Biochemist: What surface does this antibody Fv cover on its target, the putative signal transduction protein from Escherichia coli?

Structural biologist: A partly helical patch where aromatic and aliphatic side chains sit among charged ones. Every structure here, and every verdict on binding, comes from computation rather than measurement.

Biochemist: The target sequence is: MNSCDFRVFLQEFGTTVHLSLPGSVSEKERLLLKLLMQGMSVTEISQYRNRSAKTISHQKKQLFEKLGIQSDITFWRDIFFQYNPEIISATGSNSP

The starting Fv is: VH: QVQLVQSGAEVKKPGASVKVSCKVSGYDFSFLIVHWVRQAPGKGLEWMGGFALIFNVTIYAQKFQGRVTMTEDTSTDTAYMELSSLRSEDTAVYYCATIDLEYSRTYHLDPWGRGTLVTVSS VL: QSALTQPPSASGSPGQSVTISCTGTSSNIGYGNNVSWYQQHPGKAPKLMIYEVSKRPSGVPDRFSGSKSGNTASLTVSGLQAEDEADYYCSSFDRSLNDIVFGTGTKVTVL

In silico complex, binder last:
């Protein structure tokens, strides 16, 4: 029943992705999800976090299992189908 | 597996508009990000803008703001780019391109359409 | 306007290696953004060769490799073959312009 509010700004789209995550998702896992949503690779995240790429890859696998994300290729599709995120424009909608 | 089929070459006069189409097959159109890139003869690649249906967003390159409109028709899985107030320097090959859906990959383009030559001459 | 700077040409003999540089700024390559490389033969659409700095799409031979350091990305074509003769463009997102930017292009000639 518990959930946590999760928001990430995507600069290249000028928009915020907003969704509720299971309450079991830790702060470290939310940080990892944020970086993945912003398009960072495992290598980039490992350098940013000063952790080995192997450690980041393991944490990513565990996060995907927890969130029901099957793969990198299905990442956004699985998030949208399972969590139905809200898309919030920073300056109002500029979509058709 | 994604395929992009673009409309045929066009010849336009200065001041006119052109609308280039890009039909997508082989993947769910709603989860592709479609970009438009042009290349004038003998010149490099120039990004014009793109849209992402999943994020409900269309973004135009600053250079083309006010002259370009990018639209889509989800019933036919077709993207459109319309450029108005054409000038001779708009003569170029216009490409549509997508990203392979990996999380938030707006920086690489694969596959590309074959291109649509638009010639603007008086 | 803000193009990534590439050498206009590079050449090598069959079997040799060629490295193409792509220099940007802290707002694009240096910001930690991904870098892509495209190959374009005359009259053809560009083809993705490298994405996320160093990854190859399926069907791209492992003699193509990419890297970056600071504001500079590099594409290396080892074991040079005749079909590698083409124009090569780098690309990155520029967070200051909020635009995708392309490199100026490098013509690779196989001697």
């Amino acid at each position: 029943m518990n959930s946590c509010d999760f928001r990430v700004f995507l600069q290249e789209f000028g928009t915020t992705v907003h969704l509720s995550l299971p309450g079991s998702v830790s702060e470290k896992e939310r940080l990892l999800l944020k970086l993945l949503m912003q398009g960072m690779s495992v290598t980039e995240i490992s350098q940013y976090r000063n952790r080995s790429a192997k450690t980041i890859s393991h944490q990513k696998k565990q996060l995907f299992e927890k969130l029901g994300i099957q793969s990198d290729i299905t990442f956004w599709r699985d998030i949208f189908f399972q969590y139905n995120p809200e898309i919030i424009s920073a300056t109002g909608s500029n979509s058709p | 597996q994604v395929q992009l089929v673009q409309s045929g070459a066009e010849v336009k006069k200065p001041g006119a508009s052109v609308k280039v189409s890009c039909k997508v097959s082989g993947y769910d159109f709603s989860f592709l990000i479609v970009h438009w890139v042009r290349q004038a003869p003998g010149k490099g690649l120039e990004w014009m803008g793109g849209f992402a249906l999943i994020f409900n967003v269309t973004i135009y390159a600053q250079k083309f703001q006010g002259r370009v409109t990018m639209t889509e028709d989800t019933s036919t899985d077709t993207a459109y780019m319309e450029l108005s107030s054409l000038r001779s320097e708009d003569t170029a090959v216009y490409y549509c391109a997508t990203i392979d859906l990996e999380y938030s990959r707006t920086y690489h383009l694969d596959p590309w359409g074959r291109g649509t030559l638009v010639t603007v001459s008086s | 306007q803000s193009a990534l700077t590439q050498p206009p040409s590079a050449s090598g003999s069959p079997g040799q290696s060629v490295t193409i540089s792509c220099t940007g700024t802290s707002s694009n390559i240096g910001y930690g953004n991904n870098v892509s490389w495209y190959q374009q033969h005359p009259g053809k659409a560009p083809k993705l060769m490298i994405y996320e700095v160093s990854k190859r799409p399926s069907g791209v031979p492992d003699r193509f490799s990419g890297s970056k350091s600071g504001n500079t990305a590099s594409l290396t074509v080892s074991g040079l073959q005749a079909e590698d003769e083409a124009d090569y463009y780098c690309s990155s997102f520029d967070r200051s312009l909020n635009d995708i930017v392309f490199g100026t292009g490098t013509k690779v000639t196989v001697l």

Numbering runs sequentially along each chain. H: and L: mark the heavy and light chains, and unprefixed residues are the target's. Each variant is made from the running best and compared with it. What happens with H:F31L, H:Y103D and L:R95Q?

Structural biologist: Predicted affinity falls. Originally, H:F31 in CDR-H1 rests against R77, H:Y103 in CDR-H3 lies across L36, G39, K60, D72 and F75, and L:R95 in CDR-L3 hydrogen-bonds to Q11. The variant cannot be placed reliably, so losing those interactions is only a possible explanation.

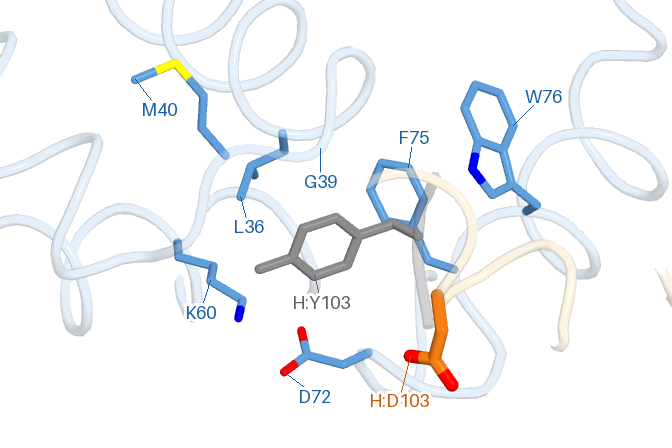
H:Y103D overlaid on the earlier pose near L36, K60 and D72, with the old side chain gray, the new orange and target residues blue. Here and below, any dashes link polar atoms that lie close in one sampled model; the discussion ignores those that don't recur across predictions.

Biochemist: And H:F55M with H:T106S?

Structural biologist: A predicted loss, with no dependable pose. H:F55 in CDR-H2 nestles among L10, F13, W76 and F80, while H:T106 has no consistent partner. Flexible methionine may fill that aromatic hollow less well than a ring.

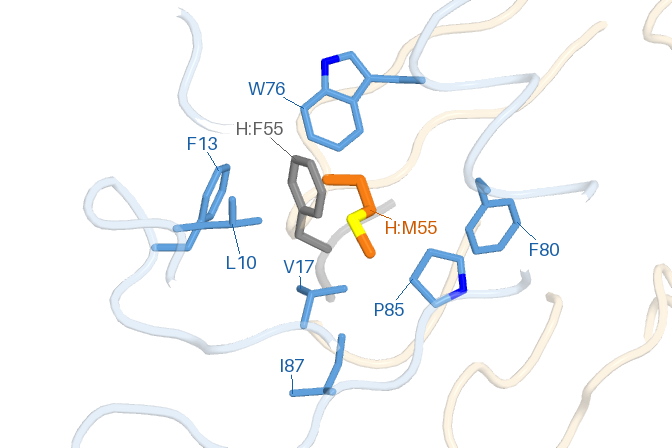
H:F55M among L10, F13, W76 and F80.

Biochemist: What about H:L101F and L:G32R?

Structural biologist: The pair is computed to be favorable and becomes the running best. In CDR-H3, H:L101 only grazes D72 and I73, whereas phenylalanine settles against the rings of F13 and W76. In CDR-L1, L:G32 hardly reaches E44, but arginine forms a salt bridge with it. H:R105 and L:N98 also gain hydrogen bonds to the backbones of M37 and E12, respectively. Either substitution could be responsible.

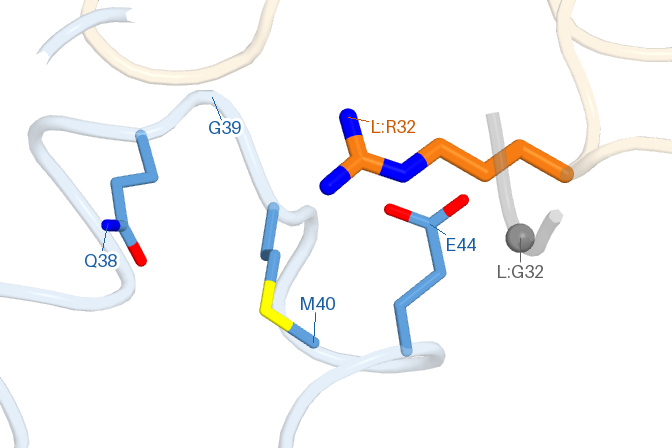
L:G32R beside Q38, M40 and E44.

Biochemist: How do H:F31L, H:T58I and H:Y103F fare?

Structural biologist: Predicted binding is weaker, and the pose is uncertain. In the running best, H:F31 covers W76, R77 and F80, H:Y103 hydrogen-bonds to K60, and H:T58 makes no lasting contact. Leucine offers no flat face and phenylalanine no hydroxyl, but I cannot separate their effects.

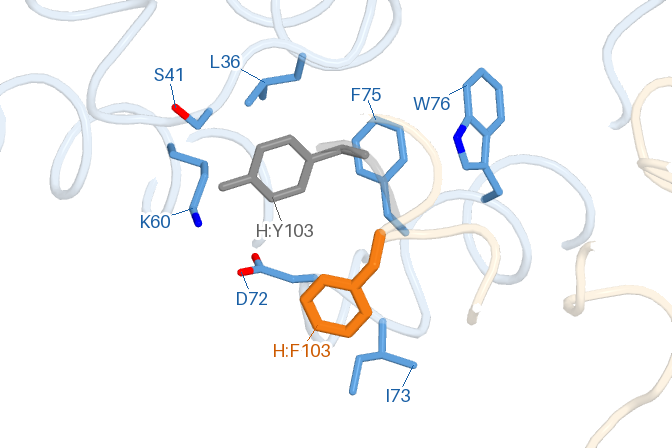
H:Y103F overlaid on the earlier pose near L36, K60 and F75.

Biochemist: Take H:T106K, L:N28D and L:F93Y.

Structural biologist: Predicted affinity rises, and all three join the running best. The contacts do little to explain it. H:106 and L:28 have no stable target partner before or after, and L:93 goes from none to just brushing E12.

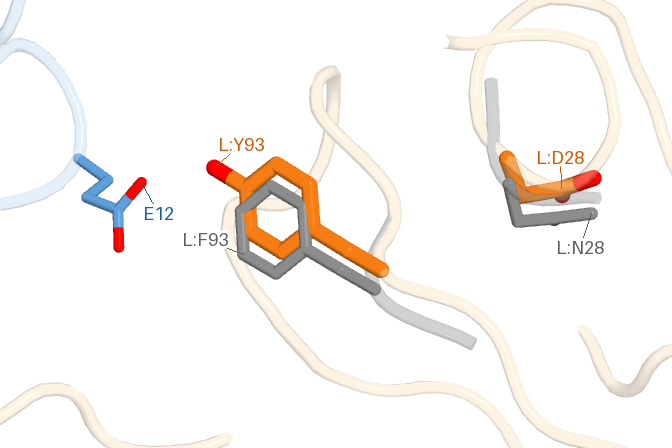
L:F93Y and L:N28D, shown with E12.

Biochemist: What comes of H:F31E with H:Y107R?

Structural biologist: A large predicted loss, without a trustworthy pose. H:F31 normally lies on W76, R77 and F80, and H:Y107 in CDR-H3 hydrogen-bonds to E12. Both new charges look complementary on paper, but glutamate may be a poor exchange for a ring beside two aromatic residues.

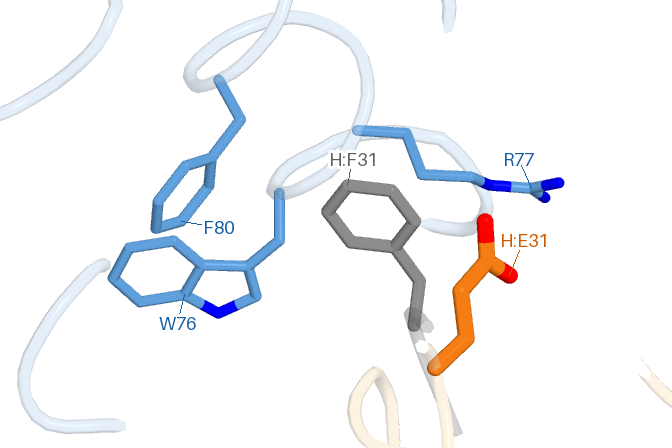
H:F31E near W76, R77 and F80.

Biochemist: And H:E102S with H:Y103E?

Structural biologist: Predicted binding is much weaker. H:E102 in CDR-H3 sits against I73 and the like-charged D72, with a backbone hydrogen bond to W76. Serine instead bonds to the main chain of I73, F75 and W76. H:E103 touches I73 but gives up tyrosine's packing and its bond to K60. H:I54 and H:F55 also lose W76, so the rearrangement may cost aromatic packing despite relieving a repulsion.

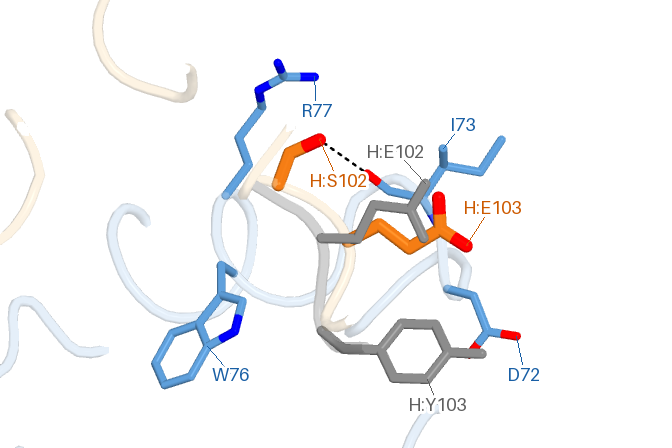
H:Y103E and H:E102S near D72, I73 and W76, with the old binder laid onto the new pose.

Biochemist: Suppose H:E102S comes with H:I54L and L:S96R.

Structural biologist: That is computed to be unfavorable. H:L54 in CDR-H2 keeps isoleucine's contacts with W76 and F80, and L:96 stays unengaged. The short H:S102 merely skims D72, I73 and W76, and H:R105 loses its backbone bond to G39, suggesting a less securely seated CDR-H3.

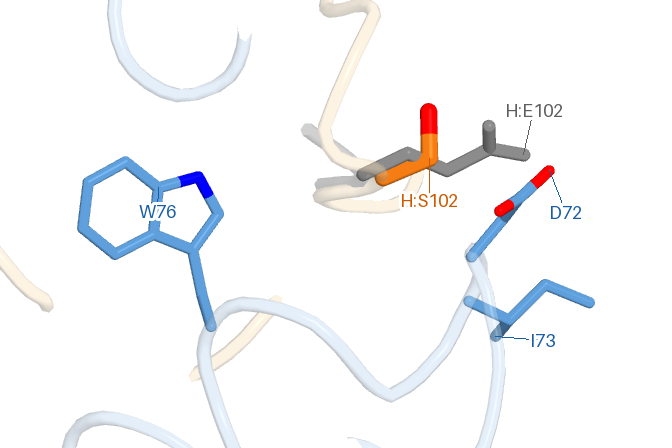
H:E102S beside D72, I73 and W76.

Biochemist: How about H:N56D, H:E102S and H:Y103E?

Structural biologist: Predicted affinity falls sharply. The previously unengaged H:56 now brushes S95 and P96. H:S102 again bonds to the target's main chain, while H:E103 trades tyrosine's broad contact for I73 and the like-charged D72. H:I54 and H:F55 again lose W76, so H:N56D does not rescue the pair.

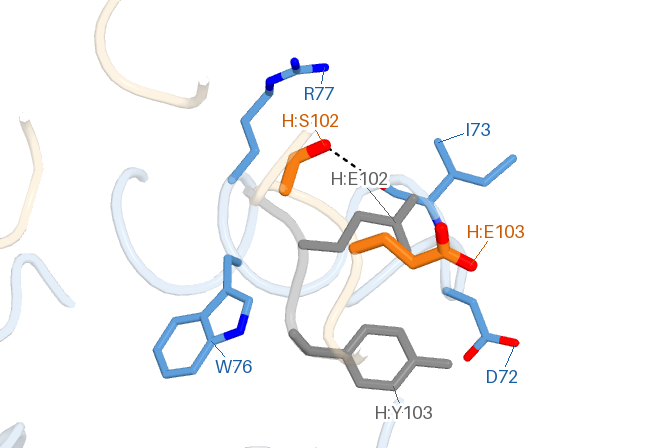
H:Y103E and H:E102S near D72, I73 and R77, with the old binder laid onto the new pose.

Biochemist: And just H:I54L with H:E102S?

Structural biologist: A predicted loss, so L:S96R is not needed for the earlier decline. H:L54 keeps F80 but loses W76. H:S102 retains the backbone bond to W76 without glutamate's packing on D72 and I73. Thinner contact at either position could account for it.

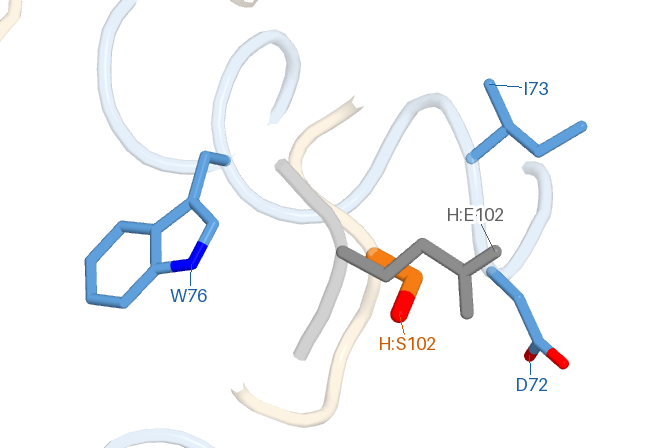
H:E102S with D72, I73 and W76.

Biochemist: What do H:A52S and H:F55K do?

Structural biologist: They are computed to be strongly unfavorable, and no convincing pose emerges. H:A52 in CDR-H2 rests on F13, and H:F55 is surrounded by L10, F13, W76, F80 and I87. Burying a hydroxyl and a charge against that greasy surface would probably be expensive.

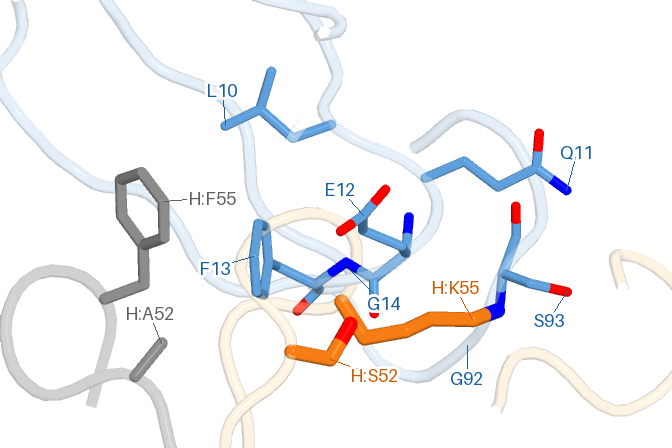
H:F55K and H:A52S overlaid on the earlier pose near L10 and F13.

Biochemist: Consider H:F55S, H:Y103E and H:R105T.

Structural biologist: Predicted binding is far weaker, and the placement is unresolved. Both aromatic side chains go, along with H:R105 in CDR-H3, which forms a salt bridge with E12, leans on F13 and bonds to the backbones of M37 and G39. Serine presumably leaves the hollow empty, and threonine lacks arginine's reach and charge.

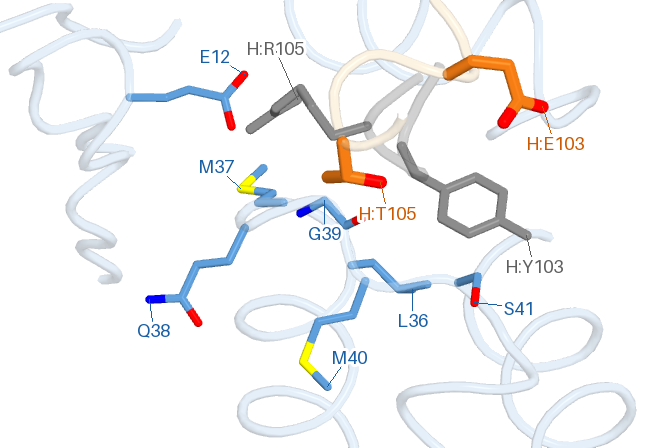
H:Y103E and H:R105T overlaid on the earlier pose near E12, M37 and G39.

Biochemist: What about H:E102I, L:N33R and L:R95N?

Structural biologist: Predicted affinity falls. H:I102 keeps D72 and I73 and adds F75, but lacks the bond to W76. L:33 in CDR-L1 goes from grazing E44 to packing against it with a backbone hydrogen bond, while L:95 remains marginal at Q11. H:R105 loses packing on E12 and its bond to G39, and H:Y107 its bond to E12. Those losses may outweigh the additions.

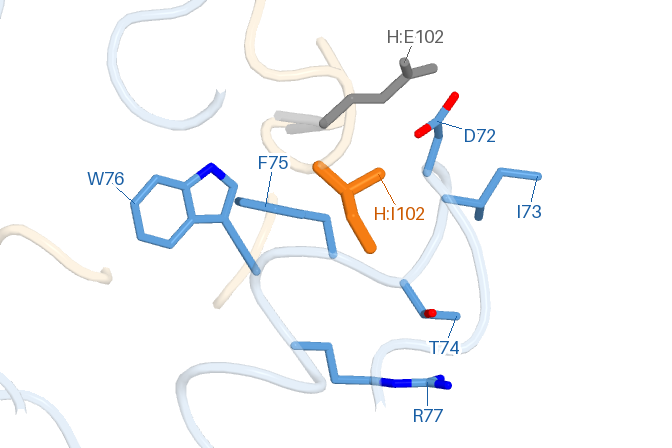
H:E102I beside D72, I73, F75 and W76.

Biochemist: And H:Y103E with H:S104P?

Structural biologist: A large predicted loss. H:Y103's patch around K60 and H:S104's contact with S41 both vanish, and neither replacement finds a steady partner. Neighboring H:E102 loses D72 and its bond to W76. Proline restricts the backbone and may distort CDR-H3, though its effect is not isolated.

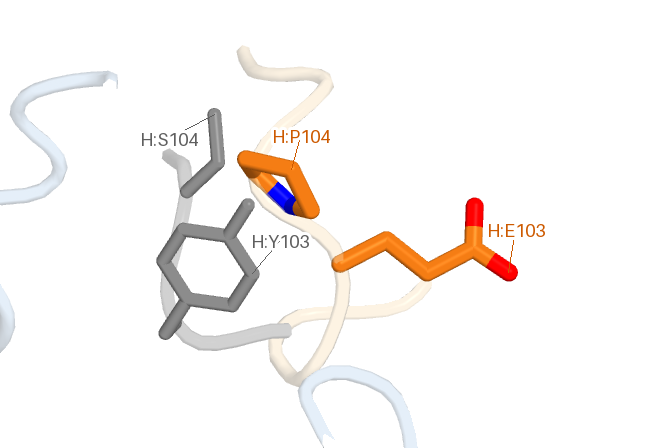
H:Y103E and H:S104P, with the old binder laid onto the new pose and no target residue close enough to draw.

Biochemist: How do H:I59V and H:Y103F compare with the running best?

Structural biologist: Predicted binding is weaker. H:59 in CDR-H2 only brushes E12 either way. H:F103 preserves the packing on L36, K60, D72 and F75 but cannot hydrogen-bond to K60. The hydroxyl may matter while a ring occupies that site, although valine could also contribute.

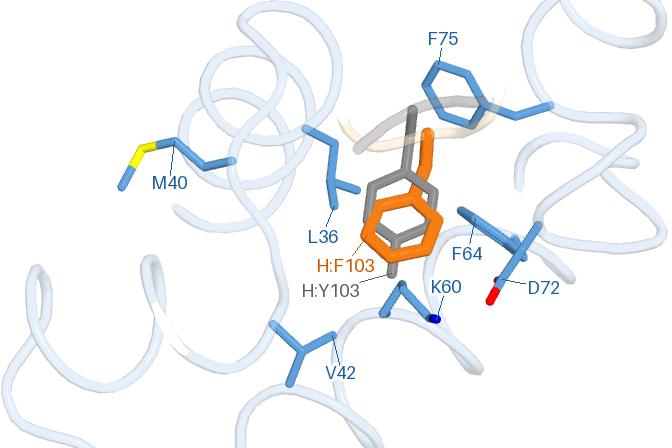
H:Y103F among L36, K60, D72 and F75.

Biochemist: What happens with H:I54L and H:Y103E?

Structural biologist: A predicted gain, making this the running best. H:L54 keeps F80 and loses W76, and H:E103 abandons tyrosine's patch without finding another. The new contacts lie elsewhere: H:D100 forms a salt bridge with R77, H:E102 reaches T74, and H:F55 adds V17. Meanwhile H:F31 loses W76 and F80, and H:A52 loses F13. I infer that the interface resettles, making the tyrosine dispensable. Both substitutions also appear in losing variants, so their effects seem to depend on their companions.

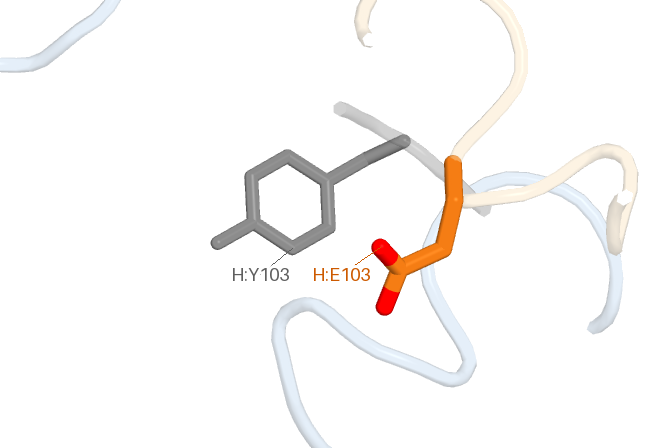
H:Y103E, with the old binder laid onto the new pose and no target residue close enough to draw.

Biochemist: And H:D100Q with H:Y107R?

Structural biologist: Predicted affinity falls steeply. Neutral H:Q100 gives up the CDR-H3 salt bridge to R77 and only grazes I73, while H:107 goes from brushing E12 to forming a salt bridge with it. The pose shifts: H:F31 regains W76 and H:A52 regains F13, but H:E102 loses T74 and F75. The new charge pair apparently cannot make up for the disruption around R77.

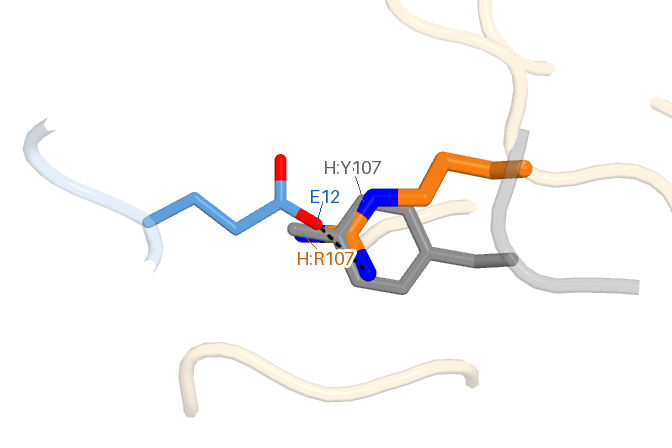
H:Y107R beside E12.

Biochemist: Which design is best overall?

Structural biologist: The one carrying H:I54L, H:L101F, H:Y103E, H:T106K, L:N28D, L:G32R and L:F93Y. Its modelled interface is confident, and its predicted binding is far stronger than the starting design's.

Its sequence is: VH: QVQLVQSGAEVKKPGASVKVSCKVSGYDFSFLIVHWVRQAPGKGLEWMGGFALLFNVTIYAQKFQGRVTMTEDTSTDTAYMELSSLRSEDTAVYYCATIDFEESRKYHLDPWGRGTLVTVSS VL: QSALTQPPSASGSPGQSVTISCTGTSSDIGYRNNVSWYQQHPGKAPKLMIYEVSKRPSGVPDRFSGSKSGNTASLTVSGLQAEDEADYYCSSYDRSLNDIVFGTGTKVTVL

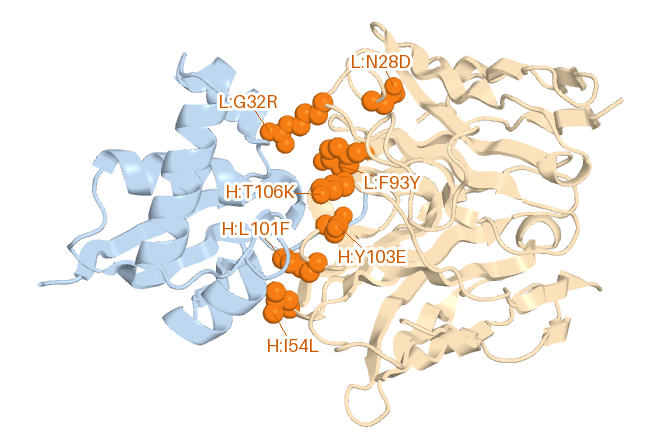
The whole final complex, with the target pale blue, the binder pale orange and side chains that differ from the start as orange spheres.

Biochemist: So what does this target want from a binder?

Structural biologist: The predictions favor a hydrophobic core ringed by matched charges, though no substitution is tested alone. H:F55 fills the hollow of L10, F13, V17, W76, F80 and I87, and H:F101 lies on F13 and W76. Aliphatic H:I33 and H:V57 cover F13, and H:L54 covers F80.

R77 suits acidic partners, H:D100 and H:E102, along with H:F31's ring and a hydrogen bond from H:Y27. H:E102 also bonds to the backbone from F75 to R77. The acidic E12 and E44 suit arginines at H:105 and L:32, respectively, with L:N98 bonding to E12's backbone.

The predictions argue against replacing the rings at H:31 and H:55, removing the acids at H:100 and H:102, or shortening H:R105, and possibly against proline at H:104. They also discourage adding a charge just because an opposite one is nearby, as with H:Y107R. At H:103, glutamate is favored only alongside H:L54, with H:E102 and the rest of the loop retained.